# Side-chain swaps in a nanobody against the RimM PRC barrel

The target is the PRC barrel domain of the ribosome maturation factor RimM from Campylobacter concisus. Its site spans strands and neighbouring loops, mixing hydrophobic side chains with charged ones. All structures and binding effects here are predictions from modelled interfaces, not measurements.

Target: KDEFFQFDIIGLKVVENGEILGIVEDIQDNFANSLLYIKTDEVLIAAGKPKNFYIPYLERFIESVNLDSGEILVKGARDI

Starting nanobody: EVQLVESGGGLVQAGGSLRLSCVASGITDSNYYQAWYRQPPGNERDWVATIIDDFAAGADSVKGRFTVSRDNAKNTLYLQMNSLEPEDTATYYCWDNPLFIWGQGTLVTVSS

The predicted pose of the binder on its target:
């Protein structure tokens, strides 16, 4: 069950407020939640952002997952 | 203008402990997504631990040994490092995502 959700999410484009933040490269389980390991978009790395970051897979941080468009929309992590 | 200042680094023997601090110079209410990264000598800067609101997590390599926490009243981000190993030797940097800034770094050297 969890493997199906992980398989569906790895590779999705991470978007916040219309801006591409990166791509889900892996999912790391913790005690109560999954963490999305995100490879930061190259443009943002050049602008100074860390090359990778994590977002918890929780409703307050995840607005929607769209497998057809290949995107996961995030929120609540504050804008870039 | 806000700046982040790390402190608490130094020379410590393997098995020892250190607590790093990252203080924002000025009042800010944007300490929501903050993280610690480290840059070992000759290597790239890598993720250590992240705190988002009240959720915290760390990299597998430091899991169980390092704890990130925050004191909002003091505008201070902490990294408690226990059971230090020589491989933890690095310059440690704090990152504040809403402010889009890095600290200057604090050097941690772990000797065997």
């Amino acid at each position: 069950k969890d493997e199906f959700f992980q398989f569906d999410i790895i590779g999705l484009k991470v978007v916040e407020n219309g801006e591409i933040l990166g791509i889900v490269e892996d999912i790391q389980d913790n005690f109560a939640n999954s963490l999305l390991y995100i490879k930061t978009d190259e443009v943002l790395i050049a602008a100074g952002k860390p090359k990778n970051f994590y977002i918890p897979y929780l409703e307050r941080f995840i607005e929607s997952v769209n497998l057809d468009s290949g995107e996961i929309l995030v929120k609540g992590a504050r804008d870039i | 203008e806000v700046q982040l200042v790390e402190s608490g680094g130094g020379l410590v023997q393997a098995g020892g402990s250190l607590r790093l601090s990252c203080v924002a110079s000025g009042i800010t209410d944007s300490n929501y997504y903050q993280a610690w990264y480290r840059q070992p000598p000759g290597n790239e800067r890598d993720w250590v631990a992240t705190i988002i609101d009240d959720f915290a997590a760390g990299a597998d390599s430091v899991k169980g040994r390092f704890t990130v926490s925050r004191d909002n009243a003091k505008n201070t981000l902490y990294l408690q490092m226990n059971s230090l190993e020589p491989e933890d030797t690095a310059t440690y940097y704090c990152w504040d995502n809403p402010l889009f800034i890095w600290g200057q770094g604090t050097l941690v050297t772990v000797s065997s």

Numbering is sequential along each chain and follows no antibody scheme. Every swap is in the binder, and each round is compared with the running best, initially the starting nanobody.

## CDR1 and the target's C-terminal loop

Round 1 combines Y32W and P98Y. The binder's Tyr32 in CDR1 rests on the target's Ala77 and Arg78, and its Pro98 in CDR3 also meets Arg78. The variant comes out far behind in the prediction, with no reliable placement on the target. Two larger rings may crowd this loop, though neither swap can be singled out.

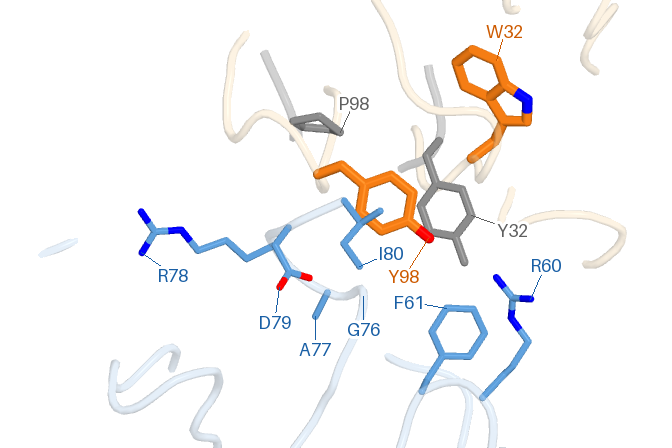
Y32W and P98Y near the target's Ala77 and Arg78, with old side chains gray, new ones orange and target residues blue. The close-ups each come from a single predicted structure, whose polar contacts are dashed; the discussion ignores those that don't recur across predictions.

Round 2 pairs Y32P with Y33W. Next to Tyr32, the binder's Tyr33 hydrogen-bonds to the backbone of the target's Tyr54. The predicted loss is large, and the binding mode becomes uncertain. Tryptophan lacks the tyrosine hydroxyl and proline restricts the backbone, so either could disturb CDR1.

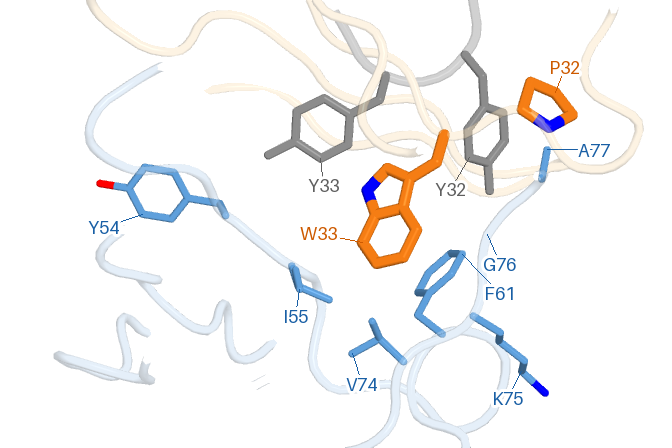
Y32P and Y33W with the target's Tyr54, Phe61 and Ala77.

## CDR2 at the target's Pro56 and Phe61

Round 3 introduces I52Y and P98N. The binder's Ile52 lies against the target's Pro56 and Phe61, while Pro98 touches target Arg78. The pair is less likely to bind, by the model, and has no dependable pose. Added bulk at 52 or a looser CDR3 could be responsible.

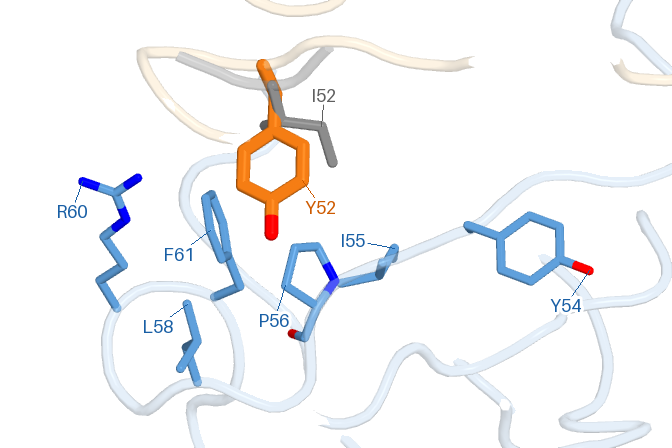
I52Y laid onto the earlier pose, near the target's Pro56 and Phe61.

In round 4, I52D accompanies A57G, which removes the methyl group contacting the target's Leu35. The design falls far behind in the prediction and cannot be placed with confidence. Burying a carboxylate where Ile52 meets nonpolar rings would be costly, and glycine may weaken the packing further.

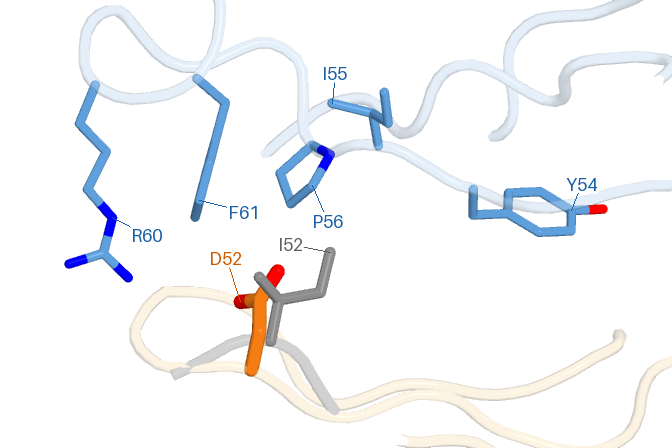
I52D laid onto the earlier pose, near the target's Pro56 and Phe61.

Round 5 makes I52V alone, shortening the side chain on the target's Pro56 and Phe61 by one carbon. The result is a predicted loss, with no clear pose. Valine is still branched and hydrophobic, which suggests that this patch needs a close fit as well as nonpolar chemistry.

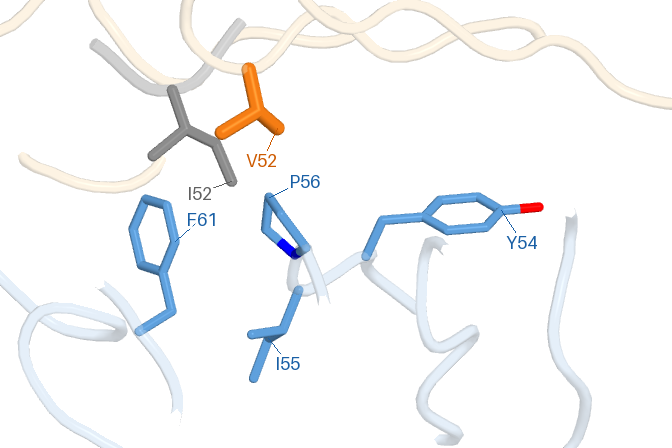
I52V beside the target's Tyr54, Pro56 and Phe61.

Round 6 joins Y32H to I52W, changing the residues on the target's Ala77 and Arg78 and on its Pro56 and Phe61, respectively. By the model, binding is much less likely, and the orientation is unresolved. Tryptophan may overfill the space that isoleucine occupies, but histidine could share the blame.

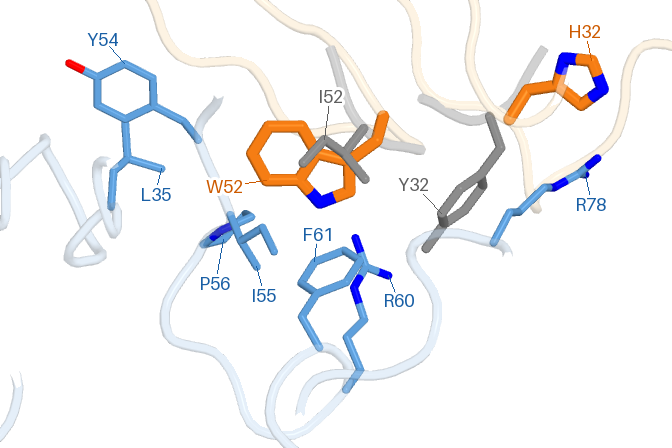
Y32H and I52W laid onto the earlier pose, with the target's Pro56, Phe61 and Arg78.

## CDR3 and CDR1 around the target's Ala77

Round 7 makes N97Q in CDR3, where the binder's Asn97 hydrogen-bonds to the target's Lys49. This swap comes out ahead in the prediction and joins the running best. Gln97 lies against the target's Phe53 and Ala77 and hydrogen-bonds to the Ala77 backbone, probably because its extra methylene gives the amide more reach.

The pose also shifts. The binder's Tyr33 gains contact with target Ala77, Tyr32 moves from target Arg78 to Arg60, and Pro98 forms a main-chain hydrogen bond with target Asp79. The binder's Asp29 loses its hydrogen bond to target Arg78, and Asp54 its salt bridge to target Arg60.

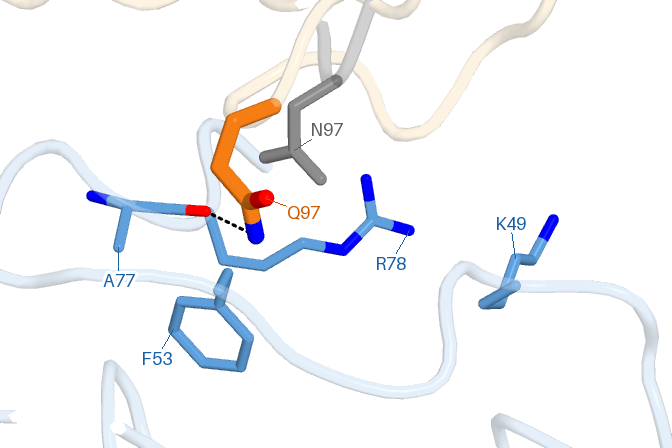
N97Q among the target's Lys49, Phe53, Ala77 and Arg78.

Round 8 tries P98K. The binder's Pro98 now touches the target's Asp79 and makes backbone hydrogen bonds with both Asp79 and Arg78. A large predicted loss follows. Lys98 still touches Asp79, but the hydrogen bonds disappear without a salt bridge replacing them, and the binder's Tyr32 and Asp53 lose packing too. Proline's ring probably holds the backbone in the shape those bonds require.

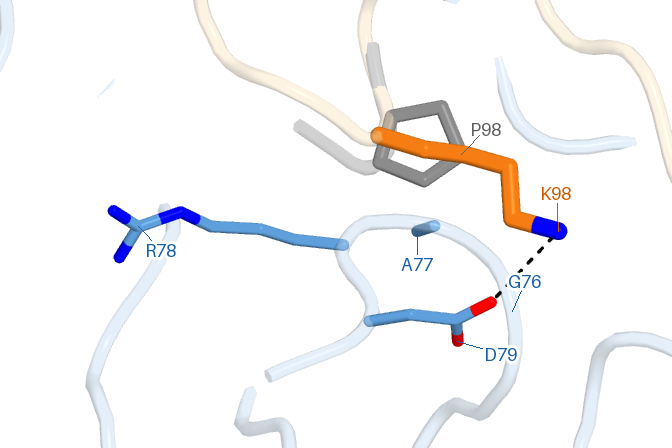
P98K beside the target's Arg78 and Asp79.

Round 9 combines Y33F and L99F. The binder's Tyr33 bonds to the backbone of target Tyr54 and contacts target Phe61 and Ala77, while the backbone of Leu99 bonds to target Arg78. The variant is far less likely to bind, by the model, and lacks a credible pose. Removing the Tyr33 hydroxyl is a plausible cause, although the added ring at 99 may contribute.

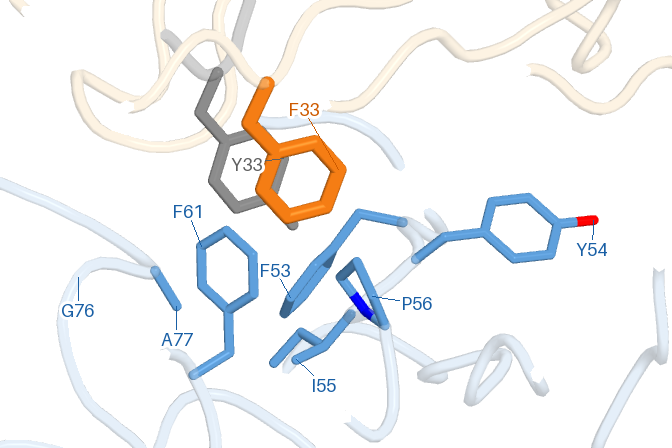
Y33F with the target's Tyr54, Phe61 and Ala77.

Round 10 revisits those positions and contacts with Y33R and L99S. It finishes far behind in the prediction, leaving no trustworthy interface to inspect. Arginine can donate hydrogen bonds but may fit poorly where a ring meets nonpolar surface, and serine could alter the CDR3 loop.

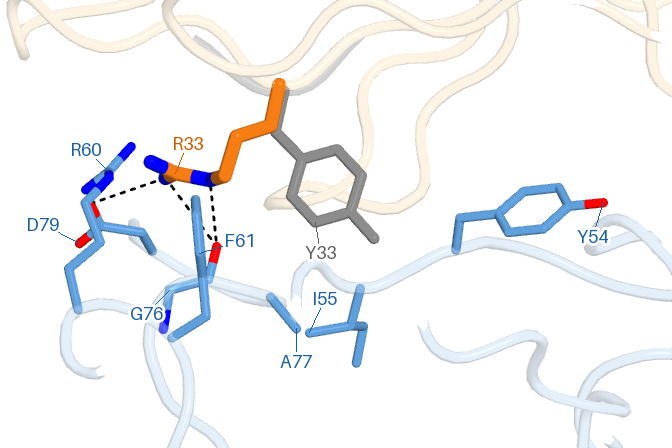
Y33R with the target's Tyr54, Arg60, Phe61 and Ala77.

## CDR2 between the target's Leu35 and Arg60

Round 11 brings T50S and F55M. The binder's Thr50 has no consistent target contact, and Phe55 leans on the target's Leu35. Together they give a predicted gain and are carried forward. Ser50 likewise makes no lasting contact, whereas Met55 reaches the target's Asn33, Pro56 and Leu58. The binder's Tyr33 trades packing on target Ala77 for Tyr54, and Tyr32 leaves target Arg60. Flexible methionine may follow this surface better than a rigid ring, but its effect cannot be separated from that of T50S.

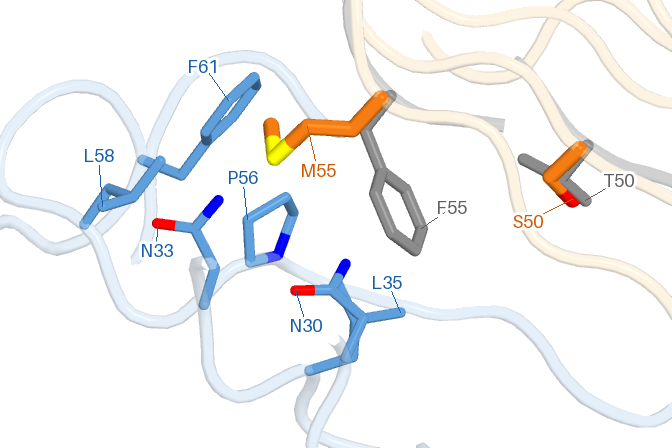
T50S and F55M with the target's Asn33, Leu35, Pro56 and Leu58.

Round 12 pairs D53S with P98D. The binder's Asp53 forms a salt bridge with the target's Arg60, and Pro98 shares a main-chain hydrogen bond with target Asp79. The prediction puts the pair far behind, without a settled pose. Serine cannot supply the charge, and aspartate at 98 may both loosen the loop and repel Asp79.

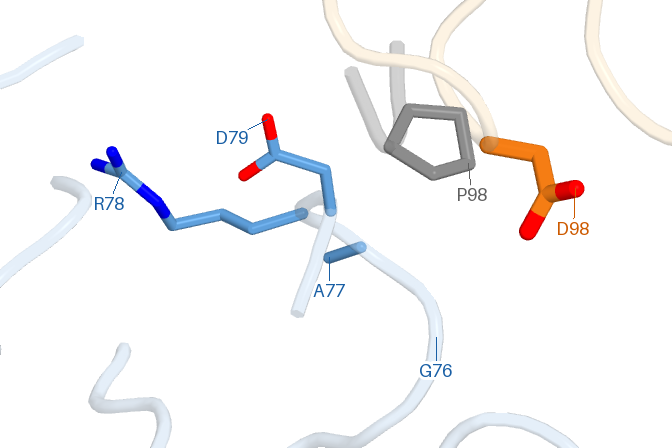
P98D near the target's Arg78 and Asp79.

Round 13 makes I52L and D53F. The binder's Ile52 now contacts the target's Tyr54, Pro56 and Phe61, next to the Asp53 salt bridge with target Arg60. The predicted loss is large, and no convincing complex emerges. Phenylalanine removes the charge pairing, and leucine's different branching may also fit poorly.

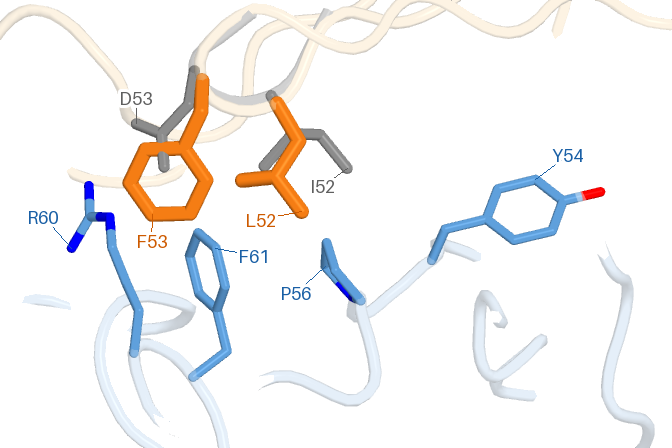
I52L and D53F laid onto the earlier pose, with the target's Pro56, Arg60 and Phe61.

Round 14 uses D53E alone, lengthening the acid that pairs with the target's Arg60. The model makes this variant much less likely to bind and leaves its position in doubt. Since the charge is unchanged, the site seems to depend on aspartate's shorter reach or its effect on loop shape.

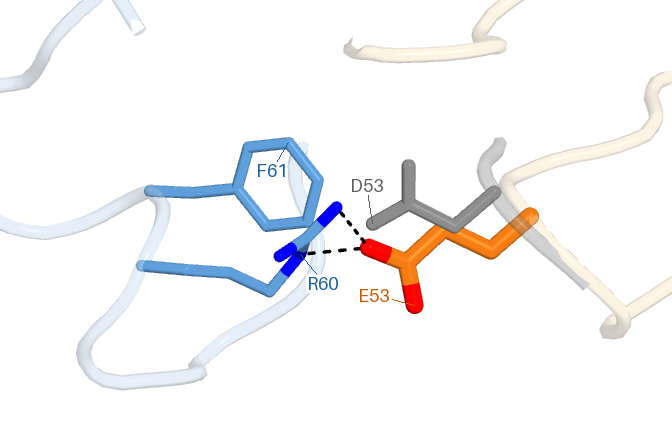
D53E beside the target's Arg60 and Phe61.

## Aromatic positions in CDR3 and CDR1

Round 15 makes F100N, replacing a ring that sits against the target's Leu44, Lys49 and Arg78. It comes out far behind in the prediction, with no well-defined pose. A small polar amide probably cannot cover the leucine and the hydrocarbon stems of the two basic residues.

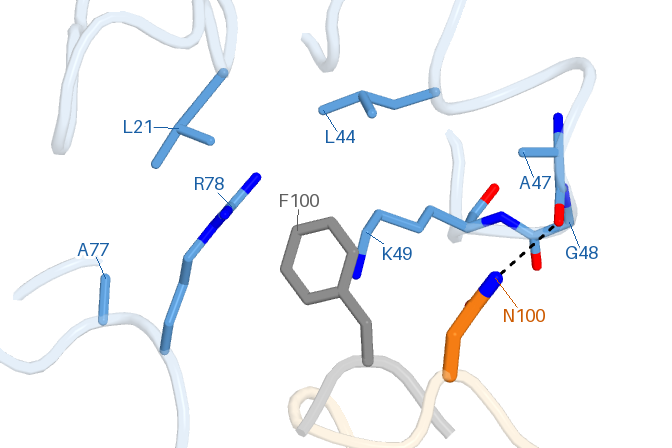
F100N among the target's Leu44, Lys49 and Arg78.

Round 16 combines Y32N and A56L. The binder's Tyr32 contacts the target's Phe61 and Gly76 and hydrogen-bonds to the Gly76 backbone, while Ala56 has no regular contact. The design is more likely to bind, by the model, and becomes the running best. Neither new residue touches the target consistently, but the binder's Tyr33 exchanges packing on target Tyr54 for Phe61, Gly76 and Ala77. The smaller Asn32 may let its neighbour settle there, though Leu56 could also help indirectly.

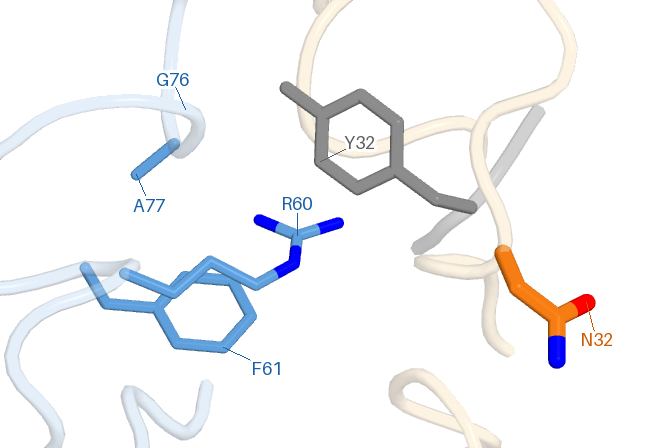
Y32N near the target's Phe61, Gly76 and Ala77.

Round 17 tries W95I, where the binder's Trp95 covers the target's Lys49 and Pro50. The outcome is a large predicted loss, and the placement is unreliable. Isoleucine is hydrophobic but presumably lacks the broad, flat face that suits a proline ring and a lysine stem.

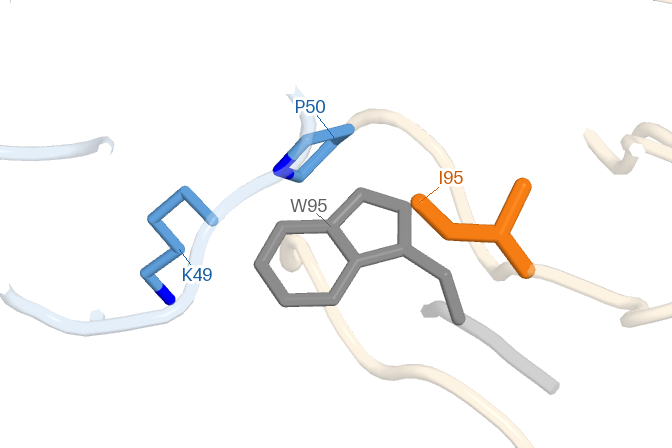
W95I beside the target's Lys49 and Pro50.

Round 18 repeats F100N in the updated design, where Phe100 contacts the target's Leu44, Lys49 and Arg78 and bonds to Lys49 through its backbone. Again the swap falls far behind in the prediction. Asn100 keeps only the packing on Lys49, and the binder's Tyr33, Asp53 and Gln97 lose packing on target Gly76, Arg60 and Phe53, respectively. The ring therefore seems to steady the wider interface.

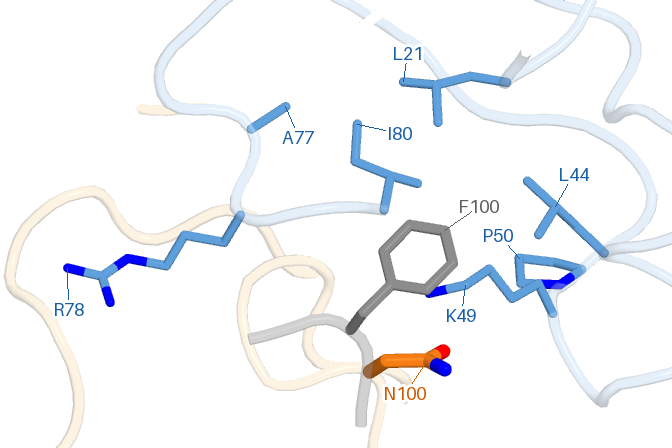
F100N with the target's Leu44, Lys49, Pro50 and Arg78.

## The whole interface

The best design overall is that of round 16, carrying Y32N, T50S, F55M, A56L and N97Q. It comes out far ahead of the start in the prediction, with a confidently modelled interface.

Final nanobody: EVQLVESGGGLVQAGGSLRLSCVASGITDSNNYQAWYRQPPGNERDWVASIIDDMLAGADSVKGRFTVSRDNAKNTLYLQMNSLEPEDTATYYCWDQPLFIWGQGTLVTVSS

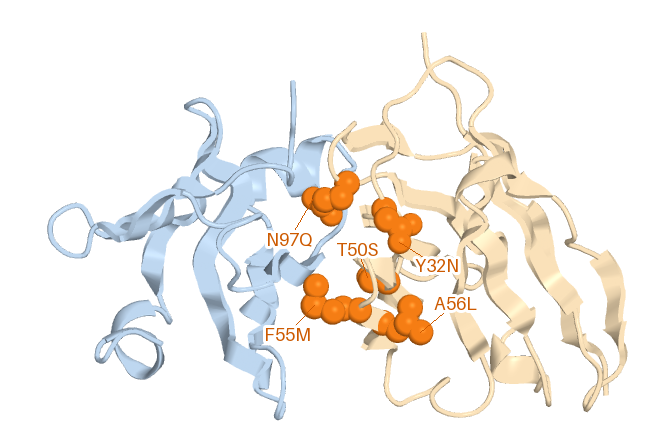
The final complex, with the target pale blue, the binder pale orange and side chains that differ from the start as orange spheres.

The predictions favor broad aromatic side chains at binder positions 95 and 100, covering the target's Lys49, Pro50, Leu44 and Arg78. Between them, Gln97 reaches the backbone of target Ala77, and Pro98 appears to shape the loop for bonding to target Asp79. In CDR2, they favor isoleucine at 52 against the target's Pro56 and Phe61, and aspartate at 53 against its Arg60.

With evidence only from paired swaps, the predictions also favor keeping the binder's Tyr33, which bonds to the backbone of target Tyr54, alongside Asn32 and Met55. The binder's framework adds untested contacts: Tyr37 and Trp102 on target Pro50, Trp47 on target Tyr54, and Glu44 and Asp46 paired with target Lys51.

The changes to avoid, by the model, are shrinking the rings at 95 and 100, replacing Pro98, and assuming that similar residues are interchangeable at 52 and 53, where even valine and glutamate, respectively, give predicted losses.